Substitutions in a nanobody against a Butyrivibrio leucine-rich repeat protein

Target, a leucine-rich repeat protein from unclassified Butyrivibrio (possibly one domain of it): MLKATYSYVLVPSTVTTMGDDVFQNCKNVTSARVETNFTALPEGLFWGCSNLQTVRIPSVSEIEAFALYQCSNLTTIQYGGNQTQWDAVVINSYNDNLRTKNIVYNAP

Starting nanobody, numbered sequentially along the chain, as is the target: EVQLLESGGGLVQPGGSLRLSCAASGRTRGLEAMGWFRQAPGKGREFVATIRWLDGNTYYGDSVKGRFTISRDNSKNTAYLQMNSLRAEDTAVYYCAAVRRIVTSVTSESDFEYWGQGTQVTVSS

Here is the predicted structure of the unmutated complex.
């Protein structure tokens, strides 16, 4: 069986709105980059992306529920803001212990 | 957004009982806890009772322990407060509260994000 592989997701800065669960269960994604101007990482955005290892997110002040839920291989979060901003992020329910991940601050 | 619809308040004699309900609607995925706080005239909001949504663990203010029982029905996103042996000092506006964020405690006003409009409970002889 041939498998289609999307190893990388880019959400460009031109995206101004998103619904819930946009990349839910995208099992083939290993890396993602979110370049939006959102103040919150959207609900369910990468829910069930079980092979996602690295995600880059903007300097959000909130991570909505389920945004990184069941990302069982996630090790690294590249955060667009500084450590003080990261420490103040409101993390809503069903987000897999995000503060224990490797956080890269001021990520380009 | 979570909307909370409260019901069940009213006028009751001392020693009587009331049952409050609070139905959550809107973005109810990821509810962490629900409960009630109350505000008597001239006072701040006082913790009454809360329940953690997944495991059902319950927490009560000292003034209501043994008289009030909180429960929930996860399938209806609804919390219930059974208030027995009511006293005049239980007279207050009762506010339903809910939270979707990760919190270490569920007994302070600041632990909660969403609030109902309040329902009046009056205990009068």

Every structure and every effect on binding described here is predicted by computation, not measured.

Mutant 1. Predicted binding by the p.Glu32Phe, p.Ile102Leu mutant surpasses that of the starting design, which has no dependable pose. In CDR1, Phe32 rests against target Ser93. In CDR3, Leu102 forms a backbone-to-backbone hydrogen bond with target Ile91 and packs against target Ile91, Ser93 and Asp96. Removing an acid near an acidic surface may help, as may leucine's different branching, but the two effects cannot be separated. This mutant becomes the incumbent.

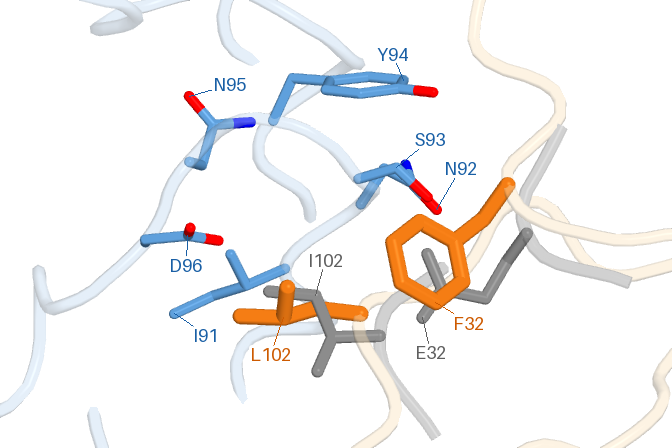
p.Glu32Phe and p.Ile102Leu beside target Ile91 to Asp96, with old side chains gray, new ones orange and target residues blue. In every panel, a dashed line is a polar contact in that particular model; a bond that most other predictions lack is treated as absent in the text.

Mutant 2. With p.Leu54Phe and p.Leu102Ser, the predicted affinity of the binder for the target falls sharply. In the incumbent, Leu54 of CDR2 lies against target Tyr94 while Leu102 holds the loop around target Ile91. The mutant cannot be placed reliably, so its contacts are unknown. Serine probably offers too little surface to replace leucine, though the bulkier Phe54 may also contribute. Neither substitution is kept.

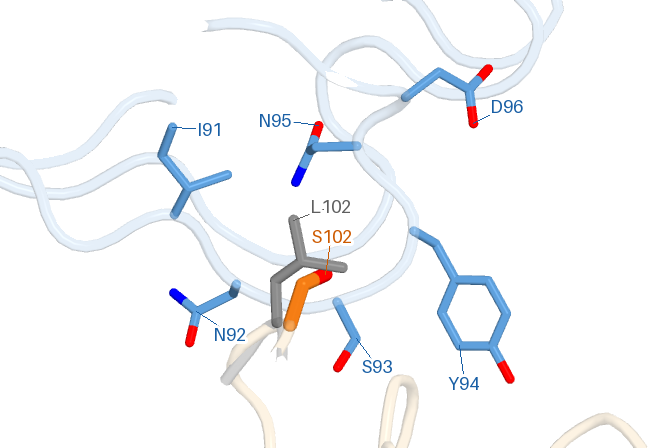
p.Leu102Ser beside target Ile91 to Asp96.

Mutant 3. Against the incumbent, the p.Leu54Asp, p.Val99Thr mutant wins on predicted affinity. Asp54 only grazes target Tyr94, where leucine packs, and CDR3 position 99 makes no lasting contact as either valine or threonine. In CDR1, Arg29 gains packing against target Phe66 but loses its salt bridge to target Asp20. Binder Arg27 also loses a salt bridge to target Glu64, and binder Leu31 a backbone hydrogen bond to target Tyr94. These contacts do not explain the gain. Both substitutions pass into the new incumbent.

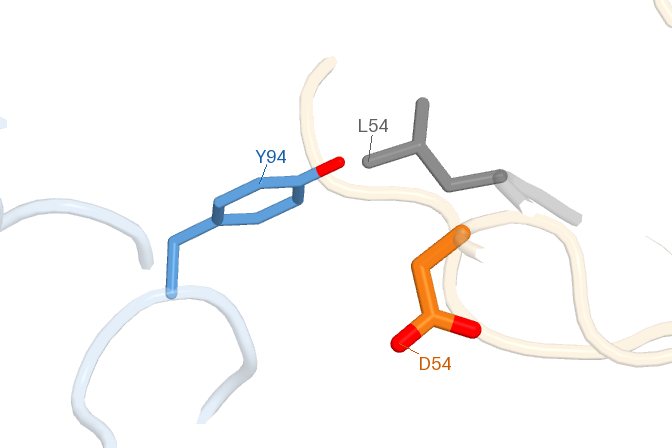
p.Leu54Asp beside target Tyr94, with the old binder superimposed on the new pose.

Mutant 4. Modeling suggests that, with p.Leu102Phe and p.Glu113Lys, the binder loses much of its affinity for the target. Leu102 packs against target Ile91 and Asp96 in the incumbent, whereas Glu113, also in CDR3, has no regular partner on the target. No credible pose emerges for the mutant. A rigid ring may fit poorly in leucine's place, or the charge reversal may disturb CDR3. The incumbent stands.

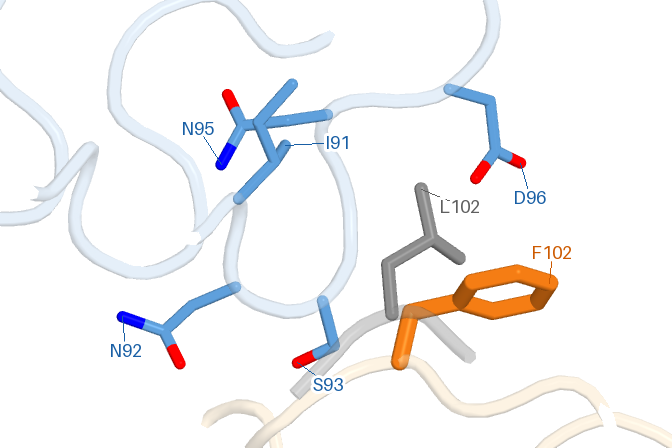
p.Leu102Phe beside target Ile91, Asn92, Ser93, Asn95 and Asp96.

Mutant 5. If p.Asp55Ala is made, binding to the target is expected to improve. This CDR2 position has no persistent target contact before or after, but its neighbor Asp54 now hydrogen-bonds to target Tyr94. The benefit therefore looks indirect: removing one of two adjacent carboxylates may let the other settle against the tyrosine, and it reduces the negative charge brought toward an acidic site. The mutant takes over as incumbent.

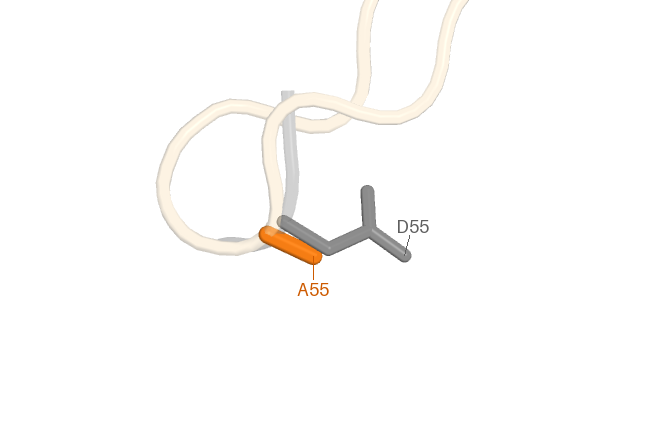
p.Asp55Ala, with no target residue near enough to be drawn.

Mutant 6. Predicted binding by the p.Arg27Glu, p.Leu102Ile mutant trails far behind that of the incumbent. Arg27 in CDR1 forms salt bridges with target Asp20 and Glu43; Glu27 carries the same charge as those acids and finds no stable contact. Ile102 keeps the backbone bond to target Ile91, but its packing shifts from target Ile91, Asn92 and Asp96 to Asn92, Ser93 and Asn95. Both changes plausibly cost something, and both are dropped.

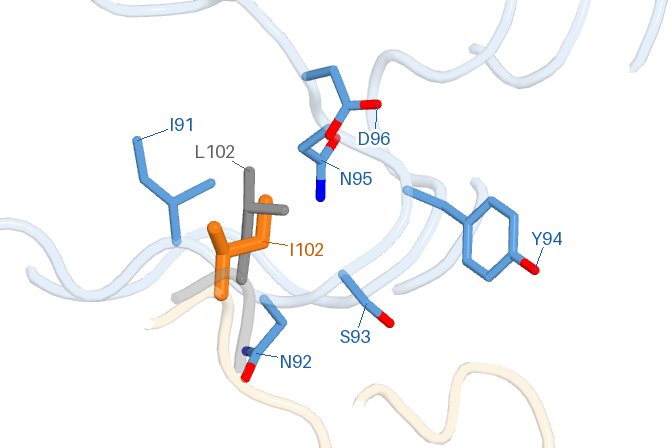
p.Leu102Ile beside target Ile91 to Asp96.

Mutant 7. With p.Gly30Leu and p.Asp54Tyr, modeled affinity drops steeply. In the incumbent, the backbone of CDR1 Gly30 hydrogen-bonds to target Ser93, and Asp54 bonds to target Tyr94. The mutant has no trustworthy pose. Glycine permits close approach and backbone angles that leucine may not, while tyrosine puts a large ring in place of a short acid. Either could be responsible, and the incumbent remains.

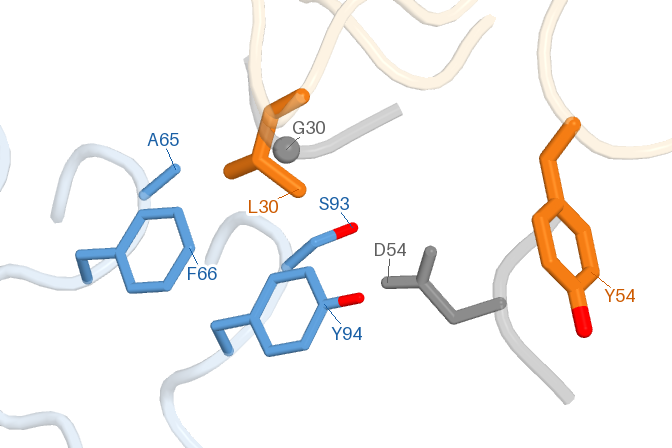
p.Gly30Leu and p.Asp54Tyr with target Ala65, Phe66, Ser93 and Tyr94.

Mutant 8. Against the incumbent, the p.Phe32Tyr, p.Leu102Ser mutant loses heavily on predicted affinity. Tyr32 sits against target Ser93 just as phenylalanine does. Ser102 retains the backbone bond to target Ile91 but gives up all of leucine's packing, and a new salt bridge from binder Arg27 to target Glu64 does not compensate. The lost packing is the likelier cause, although a cost from the tyrosine hydroxyl cannot be excluded. Neither substitution goes forward.

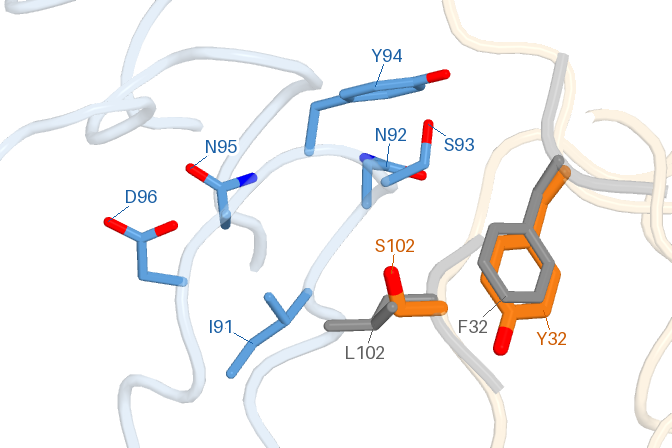
p.Phe32Tyr and p.Leu102Ser beside target Ile91 to Asp96.

Mutant 9. Modeling suggests that p.Arg27Met with p.Gly30Met costs the binder a great deal of affinity. Methionine approaches arginine in length but has no charge to pair with target Asp20 and Glu43. At position 30, it adds bulk where the glycine backbone bonds to target Ser93. The mutant's placement is too uncertain to show which matters more, and the incumbent is unchanged.

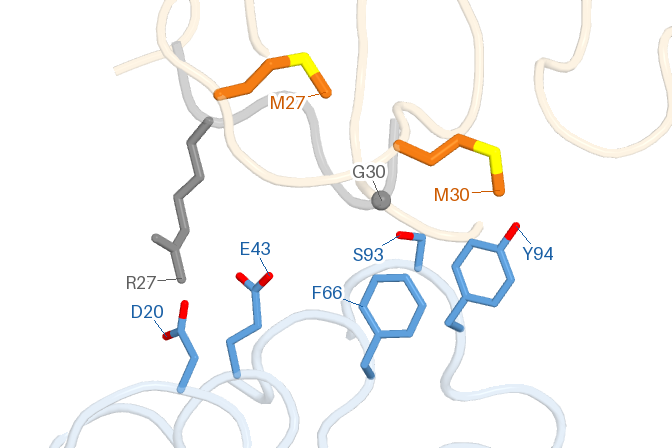
p.Arg27Met and p.Gly30Met, superimposed on the earlier design's pose, with target Asp20, Glu43, Phe66, Ser93 and Tyr94.

Mutant 10. If p.Asp54Phe is made, binding will probably be compromised. The hydrogen bond from Asp54 to target Tyr94 disappears, and the phenyl ring merely brushes the tyrosine. Because this substitution comes alone, it gives direct evidence that the position favors aspartate over phenylalanine, presumably because the ring finds too little packing to repay the lost bond. Asp54 stays.

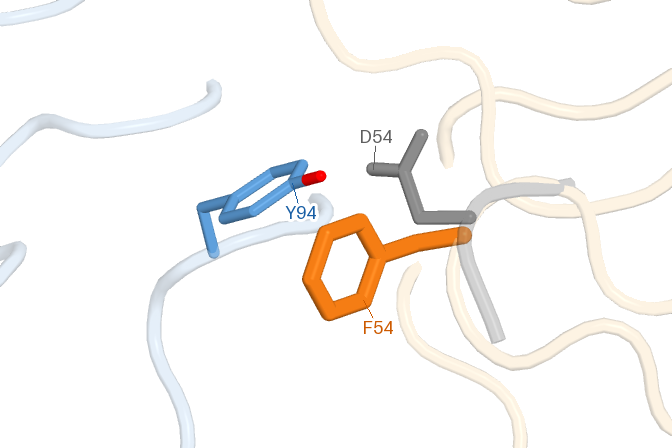
p.Asp54Phe beside target Tyr94.

Mutant 11. Computed binding by the p.Asp54Leu, p.Leu102Ser mutant falls well short of the incumbent's. Leu54 trades the hydrogen bond to target Tyr94 for packing against it. Ser102 again keeps the backbone bond to target Ile91 while losing the packing on target Ile91, Asn92 and Asp96. Serine here now accompanies a large predicted loss with three different partner substitutions, which suggests that the backbone bond alone is not enough. The incumbent holds.

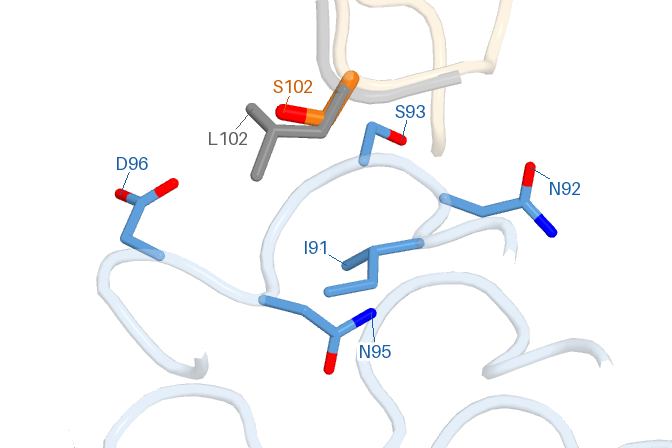
p.Leu102Ser beside target Ile91, Asn92, Ser93, Asn95 and Asp96.

Mutant 12. With p.Arg101Trp, predicted affinity stays about where it is. Both arginine and tryptophan at this CDR3 position lean on target Val90. Arg101 makes no salt bridge, so it seems to contribute through the hydrocarbon part of its side chain, which an indole ring can replace. With no clear gain, the incumbent keeps Arg101.

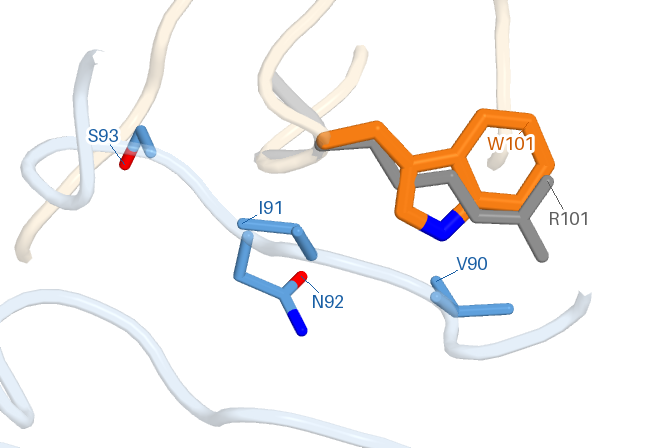
p.Arg101Trp beside target Val90, Ile91, Asn92 and Ser93.

Mutant 13. Against the incumbent, the p.Arg27Asp, p.Phe32Tyr mutant loses on modeled affinity by a wide margin. Aspartate replaces the arginine that bridges target Asp20 and Glu43, and tyrosine adds a hydroxyl to the ring that meets target Ser93. No convincing pose results. Since Tyr32 keeps its contact in mutant 8, the charge reversal is the stronger suspect. Both substitutions are set aside.

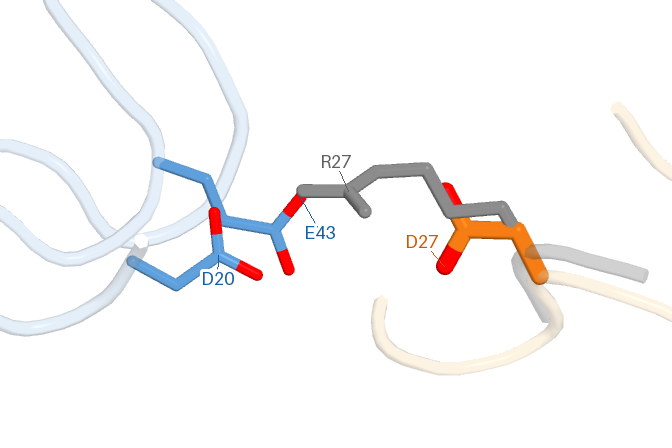
p.Arg27Asp beside target Asp20 and Glu43.

Mutant 14. Modeling suggests that, with p.Arg27Asn and p.Asp54Leu, the binder gives up much of its affinity. Asparagine is polar but short and neutral, so it cannot reproduce the salt bridges to target Asp20 and Glu43. Leucine's side chain cannot supply a hydrogen bond to target Tyr94. The mutant has no well-defined pose, perhaps because two separate anchors go at once. The incumbent is retained.

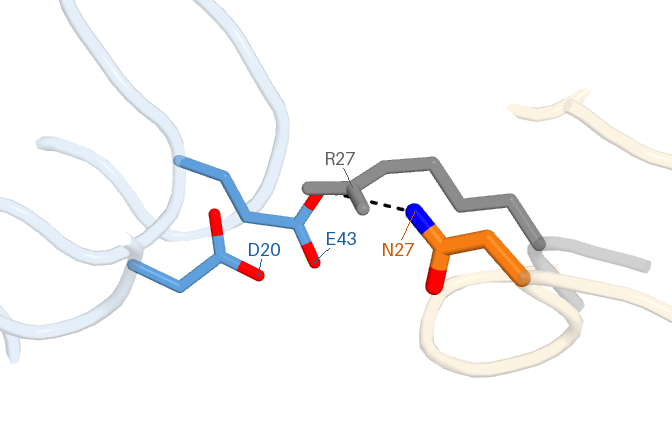
p.Arg27Asn beside target Asp20 and Glu43.

Mutant 15. If p.Arg27Ser and p.Leu102Met are made, binding will probably be severely weakened. Ser27 makes no lasting contact in place of arginine's salt bridges to target Asp20 and Glu43. Met102 preserves the backbone bond to target Ile91 and lies against target Asn92, Ser93, Asn95 and Asp96, but like Ile102 it no longer packs on Ile91. Its wider reach does not rescue the pair, and neither substitution is adopted.

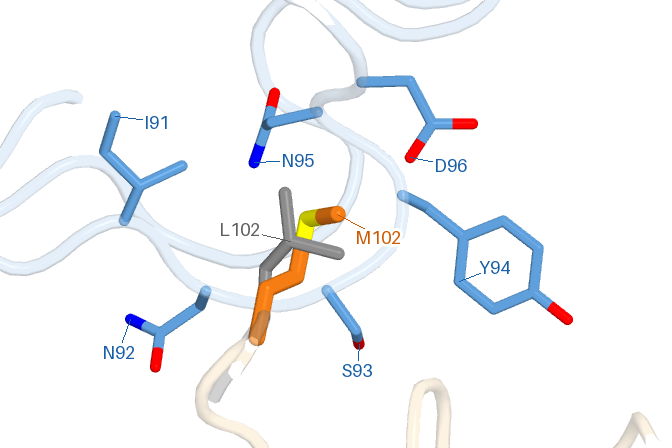
p.Leu102Met beside target Ile91 to Asp96.

Mutant 16. Predicted binding by the p.Arg100Gln mutant trails that of the incumbent. Arg100 in CDR3 forms a salt bridge with target Glu43 and two hydrogen bonds to target Ser93 that involve backbone atoms. Gln100 keeps only the backbone-to-backbone bond. Elsewhere, binder Arg27 gains a salt bridge to target Glu64, while binder Glu113 comes close to the like-charged target Glu62. The loss probably reflects the missing positive charge and the resulting rearrangement. Arg100 stays.

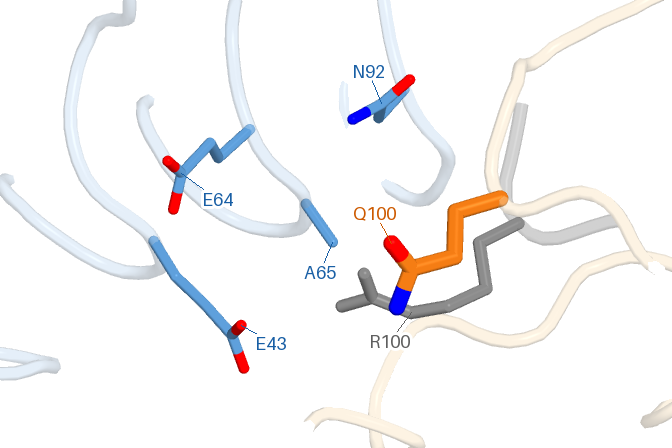
p.Arg100Gln with target Glu43, Glu64, Ala65 and Asn92.

The best design overall is mutant 5, which carries p.Glu32Phe, p.Leu54Asp, p.Asp55Ala, p.Val99Thr and p.Ile102Leu. Its predicted binding is far better than that of the start, although its interface is modeled with only moderate confidence.

Final sequence: EVQLLESGGGLVQPGGSLRLSCAASGRTRGLFAMGWFRQAPGKGREFVATIRWDAGNTYYGDSVKGRFTISRDNSKNTAYLQMNSLRAEDTAVYYCAATRRLVTSVTSESDFEYWGQGTQVTVSS

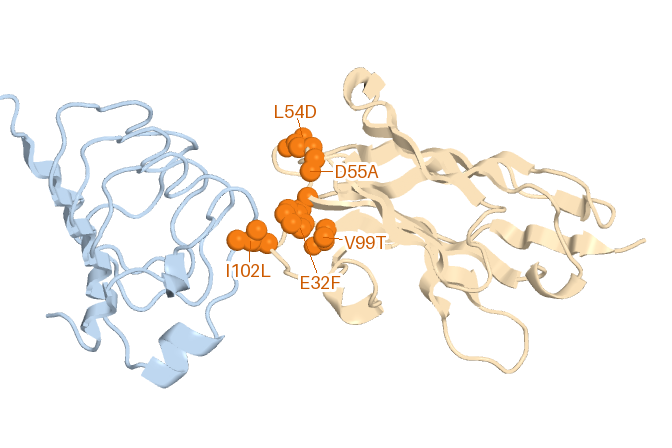
The whole final complex, with the target pale blue, the binder pale orange and the side chains that differ from the start as orange spheres.

The predictions favor a binder that brings positive charge to the target's acidic loops. Binder Arg27 pairs with target Asp20 and Glu43, Arg100 with target Glu43, and Arg29 with target Asp21 and Glu43, while also packing against target Glu43, Trp47 and Phe66. Only Arg100 is tested alone. Every replacement of Arg27 fares badly, but always alongside a second substitution, and Arg29 is never varied.

Along the target loop from Val90 to Asp96, the predictions favor backbone hydrogen bonds supported by well-fitted side chains. Binder Gly30 and Arg100 bond to target Ser93, and Phe32 packs against it. Leu102 bonds to target Ile91 and packs against it too, a combination that serine, isoleucine and methionine do not reproduce. Binder position 101 accepts either arginine or tryptophan against target Val90. Target Tyr94 is best met by a short hydrogen-bonding side chain, Asp54, with alanine rather than a second acid at binder position 55. The contribution of binder Thr99 is unresolved.

The single substitutions argue against phenylalanine at binder position 54, a return to aspartate at 55, and removing the charge at 100. Less directly, the paired substitutions argue against acidic or neutral residues at 27, bulk at 30, and replacing leucine at 102.